# Variants of a nanobody against cytokine-like protein 1

The target is cytokine-like protein 1 from Ostariophysi, and the sequence shown may be one domain of it. The binder is a nanobody (VHH). Residues are numbered sequentially along each chain as shown, not by an antibody scheme.

Target sequence: MLRNTLCFLTLVPLVWGQPYPIPPTCYTKVLTMGKEISQRVVEMKTSHDTRSCTHHMPYLNIDVHNACVMHTMNSYMSMLDGLRQRRCGYSRRVQALRGMIRQLYIIMSQRCHGELVFTVDNCAALERRPMGG

Starting nanobody sequence: QVQLVESGGGLAKPGGSLRLSCVATGTIDDILLAGWYRQAPGKDRELVAEIKSDGTTNYADSVKGRFTISRDDAKNAVYLQMSDLKSEDTAVYYCNIHALLIPGFRLGLKEYWGQGTRVTVSS

The two are predicted to dock like this:
């Protein structure tokens, strides 16, 4: 009589089926990082310790589908490196901002295993808008 | 097109209260930083209070404990509750908003300024 064998087969635990947090898609990750970068750009341009050197810097515009964003991120990191070289406004906040831009650059350069697709390459369309108004 | 509409200024007595309001018209995806600045005659514009999207606030030393900044994201509004007003608070008050705009998968950040609202505190 093999009653225990049948009960065991029907009670296979759903360890693989247990709900794990589903990671965000690559587009969601890129947009979330872009929002965080935007917050830090605002903080850099307005904070006491950095604003005298940074208030004229452009905002960083991000377009997930525009390949020119890769050049824009590189140019922005170069502007931040210039603050260090001139010893003007470089701080932990600027260093952290540069690191986040580099991390986003790396993620986008790897195309998230094919999930991220550039459909346009137009730097003029990615134009920055300074304060004015 | 985003514009800021300020209200709530006017004349107050010392020790009195006023509540400034700033409402952003148009479509905004997030207000990353909002604040109030003021400019008294013959002086430079100075920060009064600011509030980040996570609710973190920062106040000028001269207004700590008397002024409170708040935001209502459903209305795209920013408020400055001014209490215990002093003659030194007399100035034109300007709303400032750093807004995130995400049309499609394009992420842009723009800064907006209000036209200014006058606050006069006189005995």
């Amino acid at each position: 009589m093999l009653r225990n064998t049948l009960c065991f087969l029907t009670l296979v635990p759903l360890v693989w089926g247990q709900p794990y947090p589903i990671p965000p898609t690559c587009y969601t990750k890129v947009l979330t990082m872009g929002k965080e970068i935007s917050q830090r750009v605002v903080e850099m341009k307005t904070s006491h310790d950095t604003r005298s050197c940074t208030h004229h810097m452009p905002y960083l515009n991000i377009d997930v589908h525009n390949a020119c964003v890769m050049h824009t991120m590189n140019s922005y990191m170069s502007m931040l490196d210039g603050l260090r070289q001139r010893r003007c406004g470089y701080s932990r906040r600027v260093q952290a901002l540069r690191g986040m831009i580099r991390q986003l650059y790396i993620i986008m350069s790897q195309r998230c295993h094919g999930e991220l697709v550039f459909t346009v390459d137009n730097c003029a369309a990615l134009e920055r808008r300074p304060m004015g108004g | 097109q985003v514009q800021l509409v300020e209200s709530g200024g006017g004349l107050a007595k010392p020790g009195g209260s006023l509540r400034l309001s700033c409402v952003a018209t148009g479509t905004i995806d997030d207000i990353l930083l909002a604040g109030w600045y003021r400019q008294a005659p013959g002086k430079d514009r100075e920060l009064v209070a600011e509030i980040k999207s996570d609710g973190t606030t920062n106040y000028a030393d001269s207004v700590k404990g008397r002024f409170t900044i708040s935001r209502d994201d459903a209305k795209n509004a920013v408020y400055l509750q001014m209490s215990d007003l002093k003659s030194e608070d007399t100035a034109v008050y300007y709303c400032n908003i750093h807004a995130l705009l995400i049309p499609g998968f394009r992420l842009g950040l723009k800064e907006y300024w209000g036209q200014g609202t006058r606050v006069t505190v006189s005995s």

## The site and the starting binder

The target presents three surfaces. One is helical, running from Tyr27 through Leu31, Lys35, Ser38, Gln39 and Val42 to Thr46. The second is the loop from Tyr59 to His65, and the third is the C-terminal tail from Ala125 to Gly133. Apolar patches therefore lie beside charges such as Lys35, Glu43, Asp63 and Arg129.

In the starting model, CDR1 and CDR2 of the binder meet the helix: Asp30 forms a salt bridge with the target's Lys35, Lys52 forms one with Glu43, and Leu33 packs against Val42 and Thr46. CDR3 covers the rest. Structures and binding effects alike are computed estimates, and only experiments could confirm them.

Each variant is compared with the reference, meaning the best design so far; at the outset this is the starting nanobody.

## E111P

Glu111, late in CDR3, makes only marginal contact with the target's Tyr59. The mutation replaces a charged, flexible residue with proline. The variant is predicted to be strongly deleterious, and the reference is unchanged. The model finds no dependable placement for Pro111, so there are no new contacts to interpret. Proline's rigidity probably disturbs the loop here.

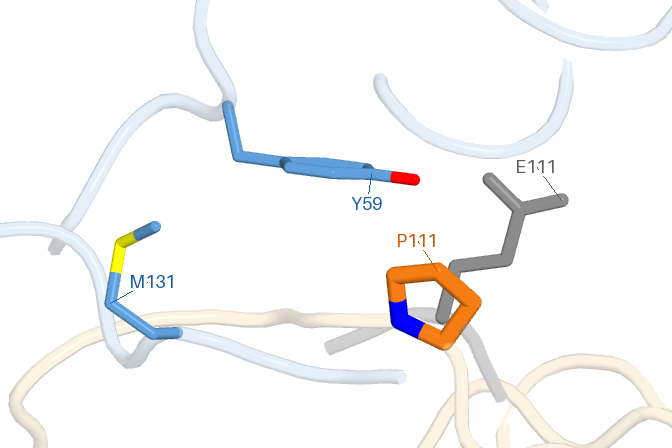
Close-up of E111P, with the old side chain in gray, the new one in orange, and target residues Tyr59 and Met131 in blue. Each close-up shows one of several predicted models, with close polar atoms joined by dashes; the text follows the consensus of the predictions, so the two can differ.

## F105S

Phe105 sits in the middle of CDR3. Its ring packs against the target's Tyr27, Leu31, Val64 and His65, and its backbone hydrogen-bonds with that of Val64. Serine in its place is predicted to be strongly deleterious, so Phe105 stays. Again the new residue has no reliable modelled position. A small polar side chain probably cannot replace the aromatic ring's contacts.

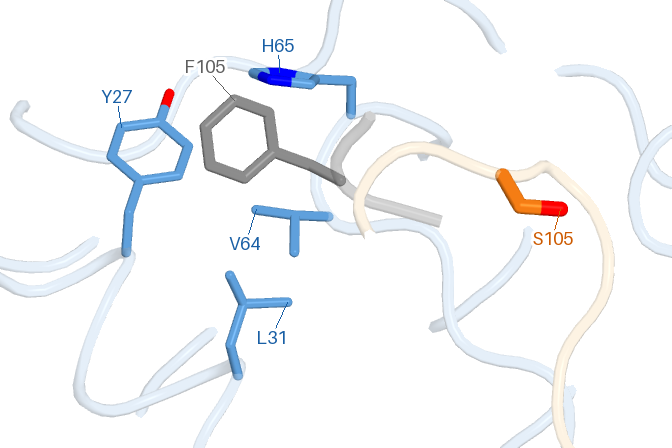
Close-up of F105S, laid onto the earlier design's pose, with target residues Tyr27, Leu31, Val64 and His65.

## L109I

Leu109 in CDR3 packs against the target's Ser38, Val42 and Tyr59. The mutation keeps the side chain apolar and equal in size, but moves its branch point closer to the backbone. It is predicted to be beneficial, and L109I is carried forward in the new reference. Ile109 touches the same three residues. Elsewhere, the binder's Arg106 gains a salt bridge with the target's Asp63, and Lys110 no longer sits close to the like-charged Arg129. Isoleucine's shape possibly suits this spot better, though the direct contacts alone do not show why.

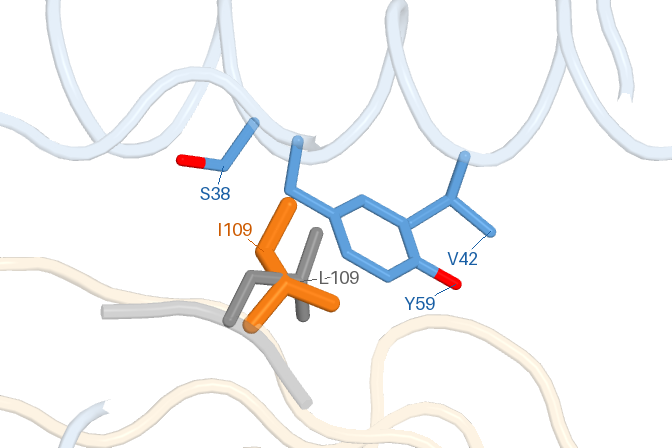
Close-up of L109I, with target residues Ser38, Val42 and Tyr59.

## T27S + L101I + G108S

Three peripheral positions change together. Thr27 in CDR1 grazes the target's Gly133, Leu101 in CDR3 packs against Pro130 and Gly132, and Gly108 lightly meets Asn61 and Pro130. The variant is predicted to be neutral, and none of the three mutations is kept. Ser27 and Ile101 hold no steady contact with the target, while Ser108 still brushes Asn61. The lost tail contacts probably contribute little, although opposing effects could also cancel.

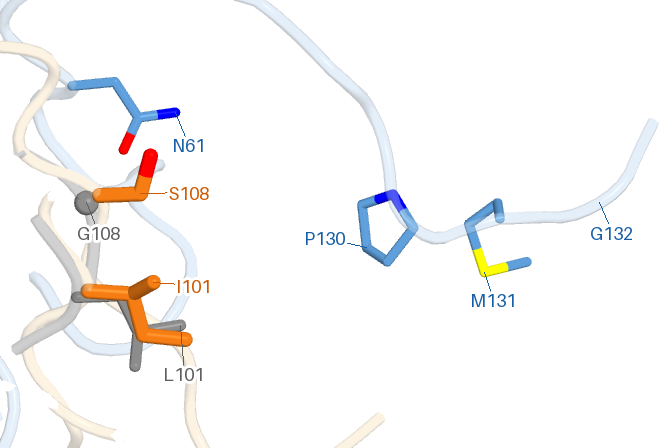
Close-up of L101I and G108S, with target residues Asn61, Pro130, Met131 and Gly132.

## F105G

Position 105 is revisited, now beside Ile109. Phe105 still packs against the target's Tyr27, Leu31, Val64 and His65 and shares a backbone hydrogen bond with Val64. Glycine removes the side chain altogether. This is predicted to be deleterious, and the reference keeps Phe105. The backbone bond to Val64 survives, and the binder's Gln1 now packs against Gly133. However, Arg106 loses its salt bridge with Asp63, and Leu107 leaves Leu31. The missing aromatic surface likely costs more than the surviving bond can offset.

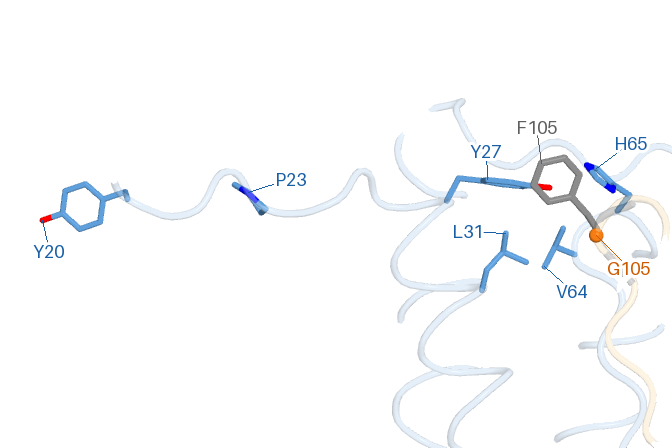
Close-up of F105G, with target residues Tyr20, Pro23, Tyr27, Leu31, Val64 and His65.

## H98Y + P103R + F105G

The same glycine returns with two other CDR3 mutations. His98 packs against the target's Val42 and hydrogen-bonds to Tyr59; Pro103 has no steady contact; Phe105 makes the contacts already described. Together the mutations are predicted to be beneficial, and all three join L109I in the reference.

Tyr98 packs against Val42, Thr46 and Tyr59. The side chain of Arg103 hydrogen-bonds to the backbone of Gly133, and the backbone of Gly104 bonds to His65. Gly105 keeps its backbone bond with Val64. Arg106 gives up its salt bridge with Asp63 but gains contacts with Leu126. Since F105G alone is predicted to be deleterious, the gain presumably depends on H98Y, P103R or both; the contacts cannot divide the credit.

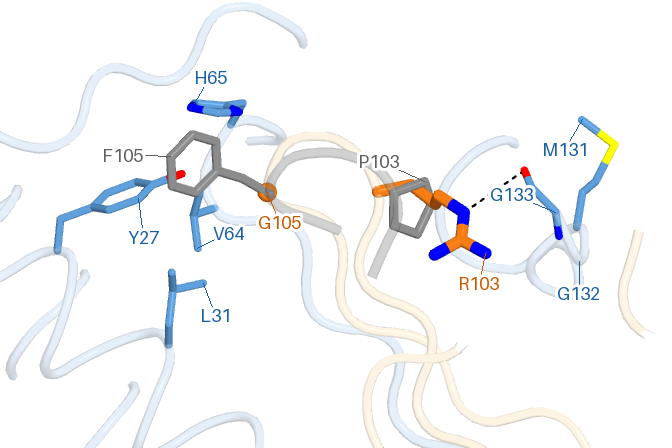
Close-up of F105G and P103R, with target residues Tyr27, Leu31, Val64, His65, Met131, Gly132 and Gly133.

## D54S + G108D + E111P

Asp54 in CDR2 and Glu111 have no steady contact with the target in this reference, and Gly108 only grazes Asn61 and Pro130. Changing all three is predicted to be neutral, so the reference stands. Ser54 remains free of the target, Asp108 packs against Pro130, and Pro111 lightly touches Tyr59. These positions probably lie too far out to matter much. Proline at 111 is tolerated here, unlike in the starting design; either the changed background or its companions could be responsible.

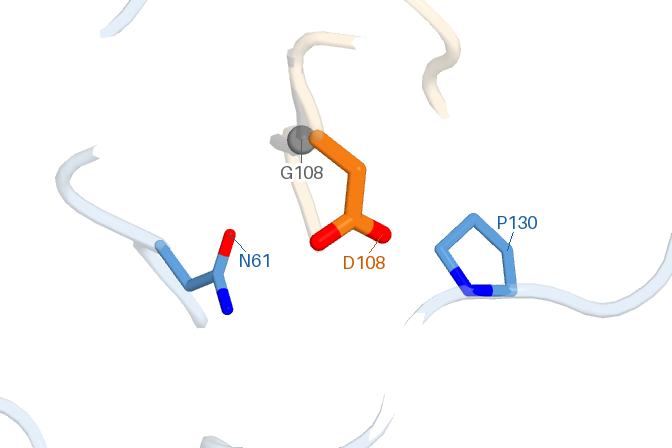
Close-up of G108D, with target residues Asn61 and Pro130.

## L100K + R103G + I109V

All three mutations fall in CDR3. Leu100 packs against the target's Lys35, Arg103 hydrogen-bonds to the backbone of Gly133, and Ile109 packs against Ser38, Val41, Val42 and Tyr59. The combination is predicted to be strongly deleterious and is dropped. None of the new residues can be placed with confidence. Lysine at 100 would probably be repelled by the like charge of Lys35, but the individual contributions remain unknown.

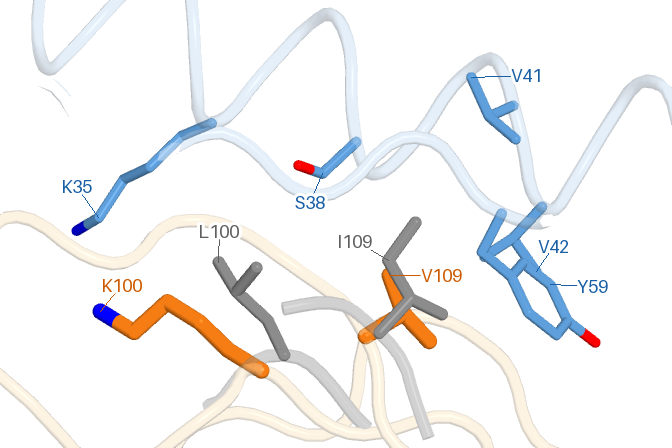
Close-up of I109V and L100K, with target residues Lys35, Ser38, Val41, Val42 and Tyr59.

## R103L

Here Arg103, whose side chain hydrogen-bonds to the backbone of the target's Gly133, changes alone. Leucine is predicted to be neutral, and the reference retains arginine. Leu103 packs against Met131 instead, while the neighboring Gly104 loses its backbone bond to His65. An apolar contact with methionine probably compensates for the lost polar ones.

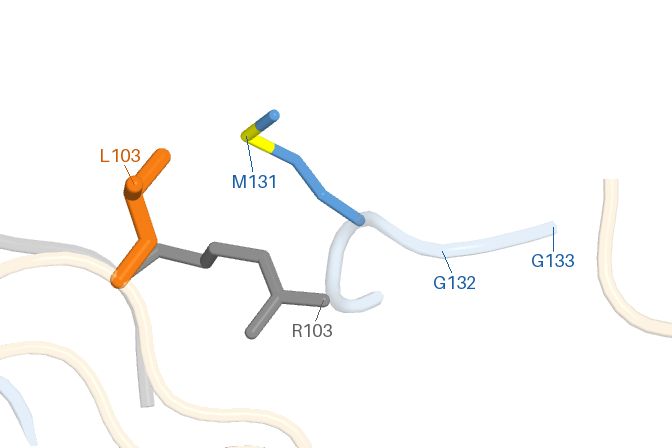
Close-up of R103L, with target residues Met131, Gly132 and Gly133.

## I109L

This mutation restores the original leucine at 109, where isoleucine packs against the target's Ser38, Val41, Val42 and Tyr59. The reversal is predicted to be strongly deleterious, and Ile109 remains. Leu109 still meets Val42 and Tyr59 but loses Ser38 and Val41. As the two side chains match in size and polarity, shape is the likely difference.

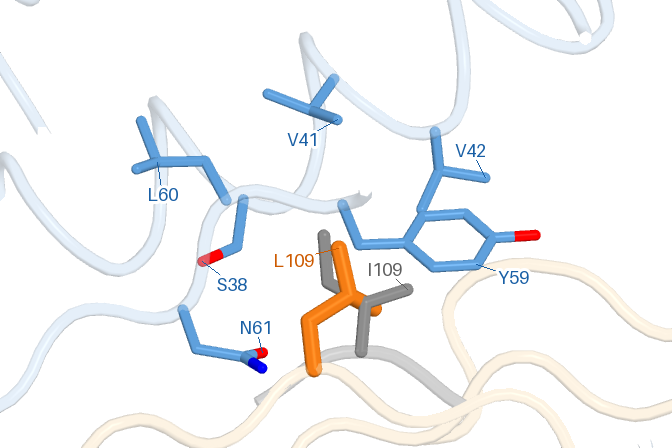
Close-up of I109L, with target residues Ser38, Val41, Val42, Tyr59, Leu60 and Asn61.

## L32F + S53A + R103Q

Leu32 in CDR1 packs against the target's Ser38, Gln39 and Val42, and its backbone hydrogen-bonds to Gln39. Ser53 in CDR2 also bonds to Gln39, and Arg103 reaches Gly133. The variant is predicted to be neutral, leaving the reference as it was. Phe32 keeps Ser38 and Gln39 but loses Val42 and the backbone bond; Ala53 just touches Gln39; Gln103 packs against Met131. Ile102 also leaves Lys35, and Gly104 loses its bond to His65. The hydrogen bonds to Gln39 are probably not decisive, though compensation among the mutations is possible.

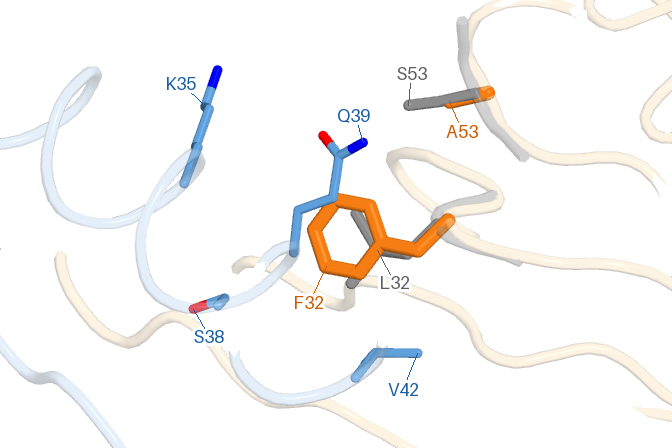
Close-up of L32F and S53A, with target residues Lys35, Ser38, Gln39 and Val42.

## D54S

Asp54 changes alone, from a position with no steady target contact. The mutation is predicted to be neutral, and aspartate is retained. Ser54 makes no steady contact either, so losing the charge probably matters little at this distance.

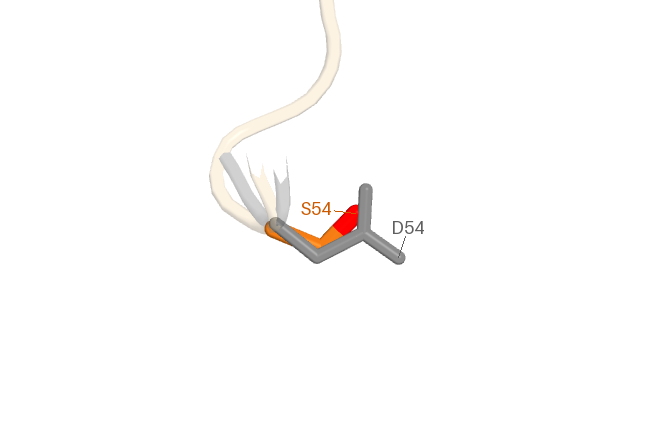
Close-up of D54S, with no target residue close enough to be drawn.

## D29F

Asp29 in CDR1 has no steady contact with the target. Replacing this acid with a large aromatic residue is predicted to be neutral, and the mutation is not adopted. Phe29 does pack against Lys35, but Gly104 loses its backbone bond to His65. The new contact probably adds little, or is offset by that loss.

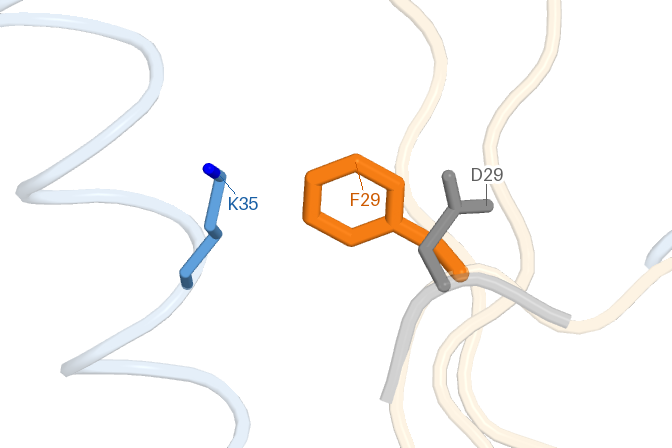
Close-up of D29F, with target residue Lys35.

## L32F + L107I + E111L

Phenylalanine appears again at 32, where leucine meets the target's Ser38, Gln39 and Val42. Leu107 packs against Gly34, Lys35 and Ile62 and shares a backbone hydrogen bond with Ile62; Glu111 has no steady contact. The trio is predicted to be strongly deleterious and is rejected.

Phe32 packs against Gln39, Val42 and Glu43 without the backbone bond. Ile107 keeps its contacts and adds Leu31, while Leu111 touches nothing steadily. Hydrogen bonds from Ser53, Gly104 and Arg106 disappear. The contacts do not identify a culprit, and L32F was tolerated in its earlier combination.

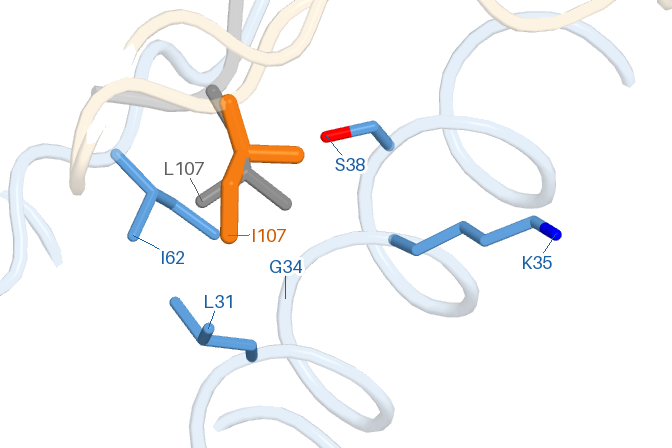
Close-up of L107I, with target residues Leu31, Gly34, Lys35, Ser38 and Ile62.

## Y98W

Tyr98 packs against the target's Val42, Thr46 and Tyr59. Tryptophan enlarges the aromatic side chain, a change predicted to be deleterious, so tyrosine stays. Trp98 touches the same three residues. Gly104 loses its bond to His65, but that also happens in neutral variants. The bulkier ring system probably fits less comfortably.

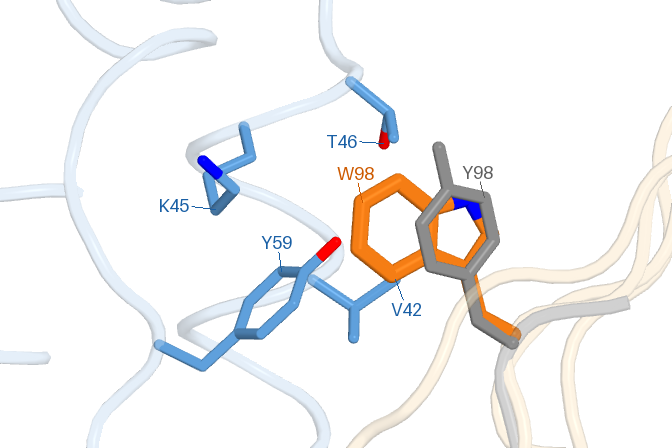
Close-up of Y98W, with target residues Val42, Lys45, Thr46 and Tyr59.

## R106M

Arg106 packs against the target's Asp63 and Leu126, and its side chain hydrogen-bonds to the backbone of Ala125, Leu126 and Arg128. Exchanging it for methionine is predicted to be neutral, and arginine remains in the reference. Met106 packs against Asn61 and Asp63, while Gly104 loses its bond to His65. Despite their number, the arginine's polar contacts probably add little net benefit.

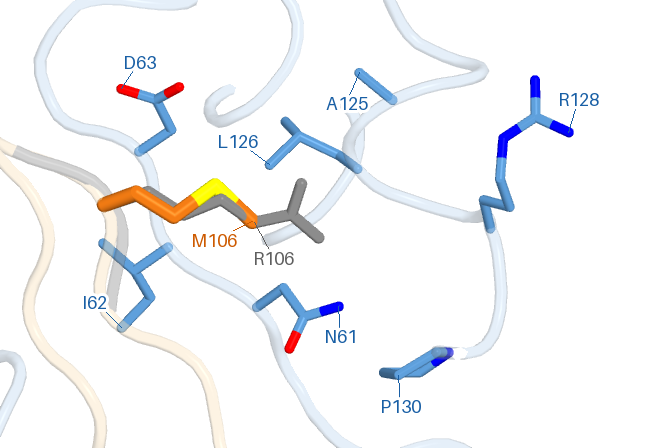
Close-up of R106M, with target residues Asn61, Ile62, Asp63, Ala125, Leu126, Arg128 and Pro130.

## L32K

Leu32 is now tested alone, with lysine replacing its apolar side chain beside the target's Ser38, Gln39 and Val42. The mutation is predicted to be deleterious, and leucine is kept. Lys32 packs only against Gln39, and the backbone bonds from residue 32 to Gln39 and from Gly104 to His65 are lost. A charged side chain is probably a poor substitute for an apolar one near Val42.

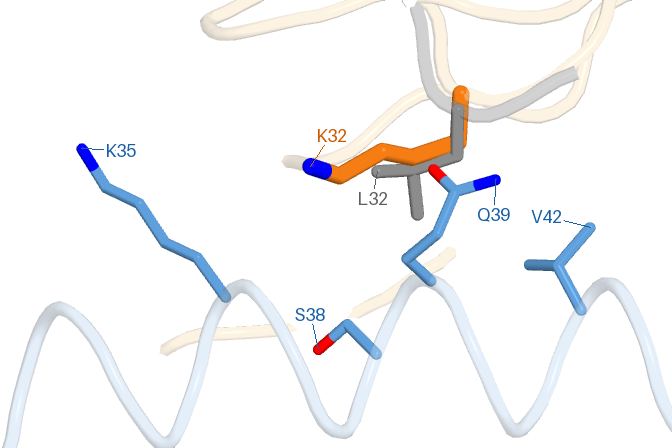
Close-up of L32K, with target residues Lys35, Ser38, Gln39 and Val42.

## L100F

Leu100 packs against the target's Lys35. Phenylalanine in its place is predicted to be neutral, and the reference does not change. Phe100 reaches Gly34, Lys35 and Ser38. Asp30 regains a salt bridge with Lys35 and Leu32 packs against it, but Ile102 and Leu107 move off that lysine. Gains and losses around Lys35 probably balance.

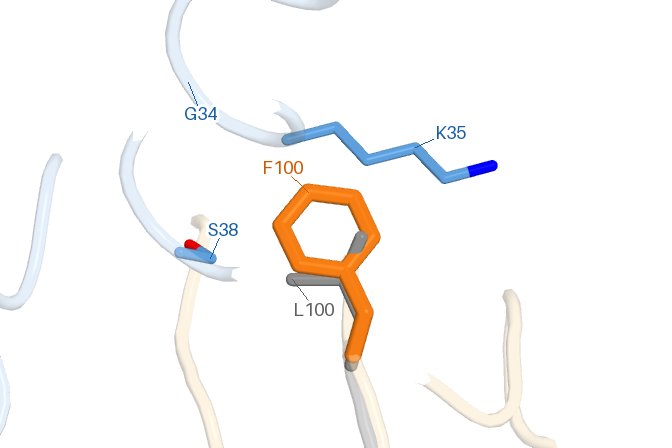
Close-up of L100F, with target residues Gly34, Lys35 and Ser38.

## The final design

The best design overall carries H98Y + P103R + F105G + L109I. Relative to the starting nanobody, the set is predicted to be strongly beneficial.

Final nanobody sequence: QVQLVESGGGLAKPGGSLRLSCVATGTIDDILLAGWYRQAPGKDRELVAEIKSDGTTNYADSVKGRFTISRDDAKNAVYLQMSDLKSEDTAVYYCNIYALLIRGGRLGIKEYWGQGTRVTVSS

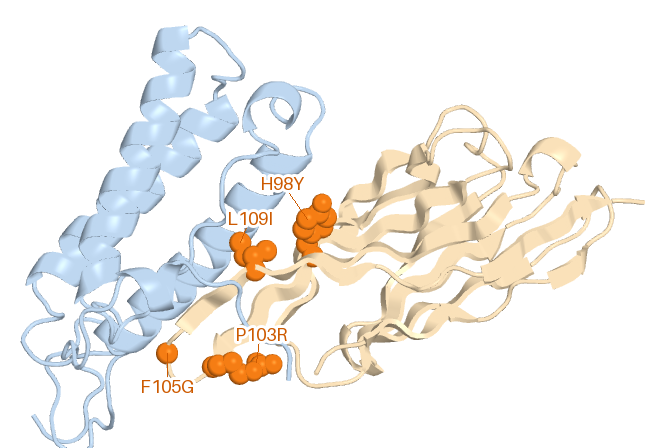
The whole final complex, with the target in pale blue, the binder in pale orange, and the side chains that differ from the start as orange spheres.

## What this target wants from a binder

The predictions favor an apolar, shape-sensitive center facing the target's helix and Tyr59. Position 109 gives the clearest lesson: isoleucine is preferred to leucine in both directions tested, while valine was seen only in a failed combination. At 98, tyrosine is favored over tryptophan; its advantage over histidine is likely but not isolated. At 32, an apolar side chain suits the surface near Val42 better than lysine, and phenylalanine gives mixed results in combinations.

Position 100 accepts leucine or phenylalanine against Lys35; lysine there is best avoided, though it was never tested alone. Leu107 is worth keeping, with its backbone bond to Ile62, because its one replacement came in a strongly deleterious trio. Position 105 depends on context: removing phenylalanine alone is unfavorable, yet glycine works alongside Tyr98 and Arg103.

Toward the target's tail, requirements are looser. Position 103 tolerates arginine or leucine, and 106 tolerates arginine or methionine, so a hydrogen bond there is not automatically valuable. Positions 29 and 54 also have room for change. Proline at 111 calls for caution, since its predicted effect varies with the surrounding design. Leu33 and Lys52, which meet Val42, Thr46 and Glu43, were never varied; keeping them is prudent rather than proven.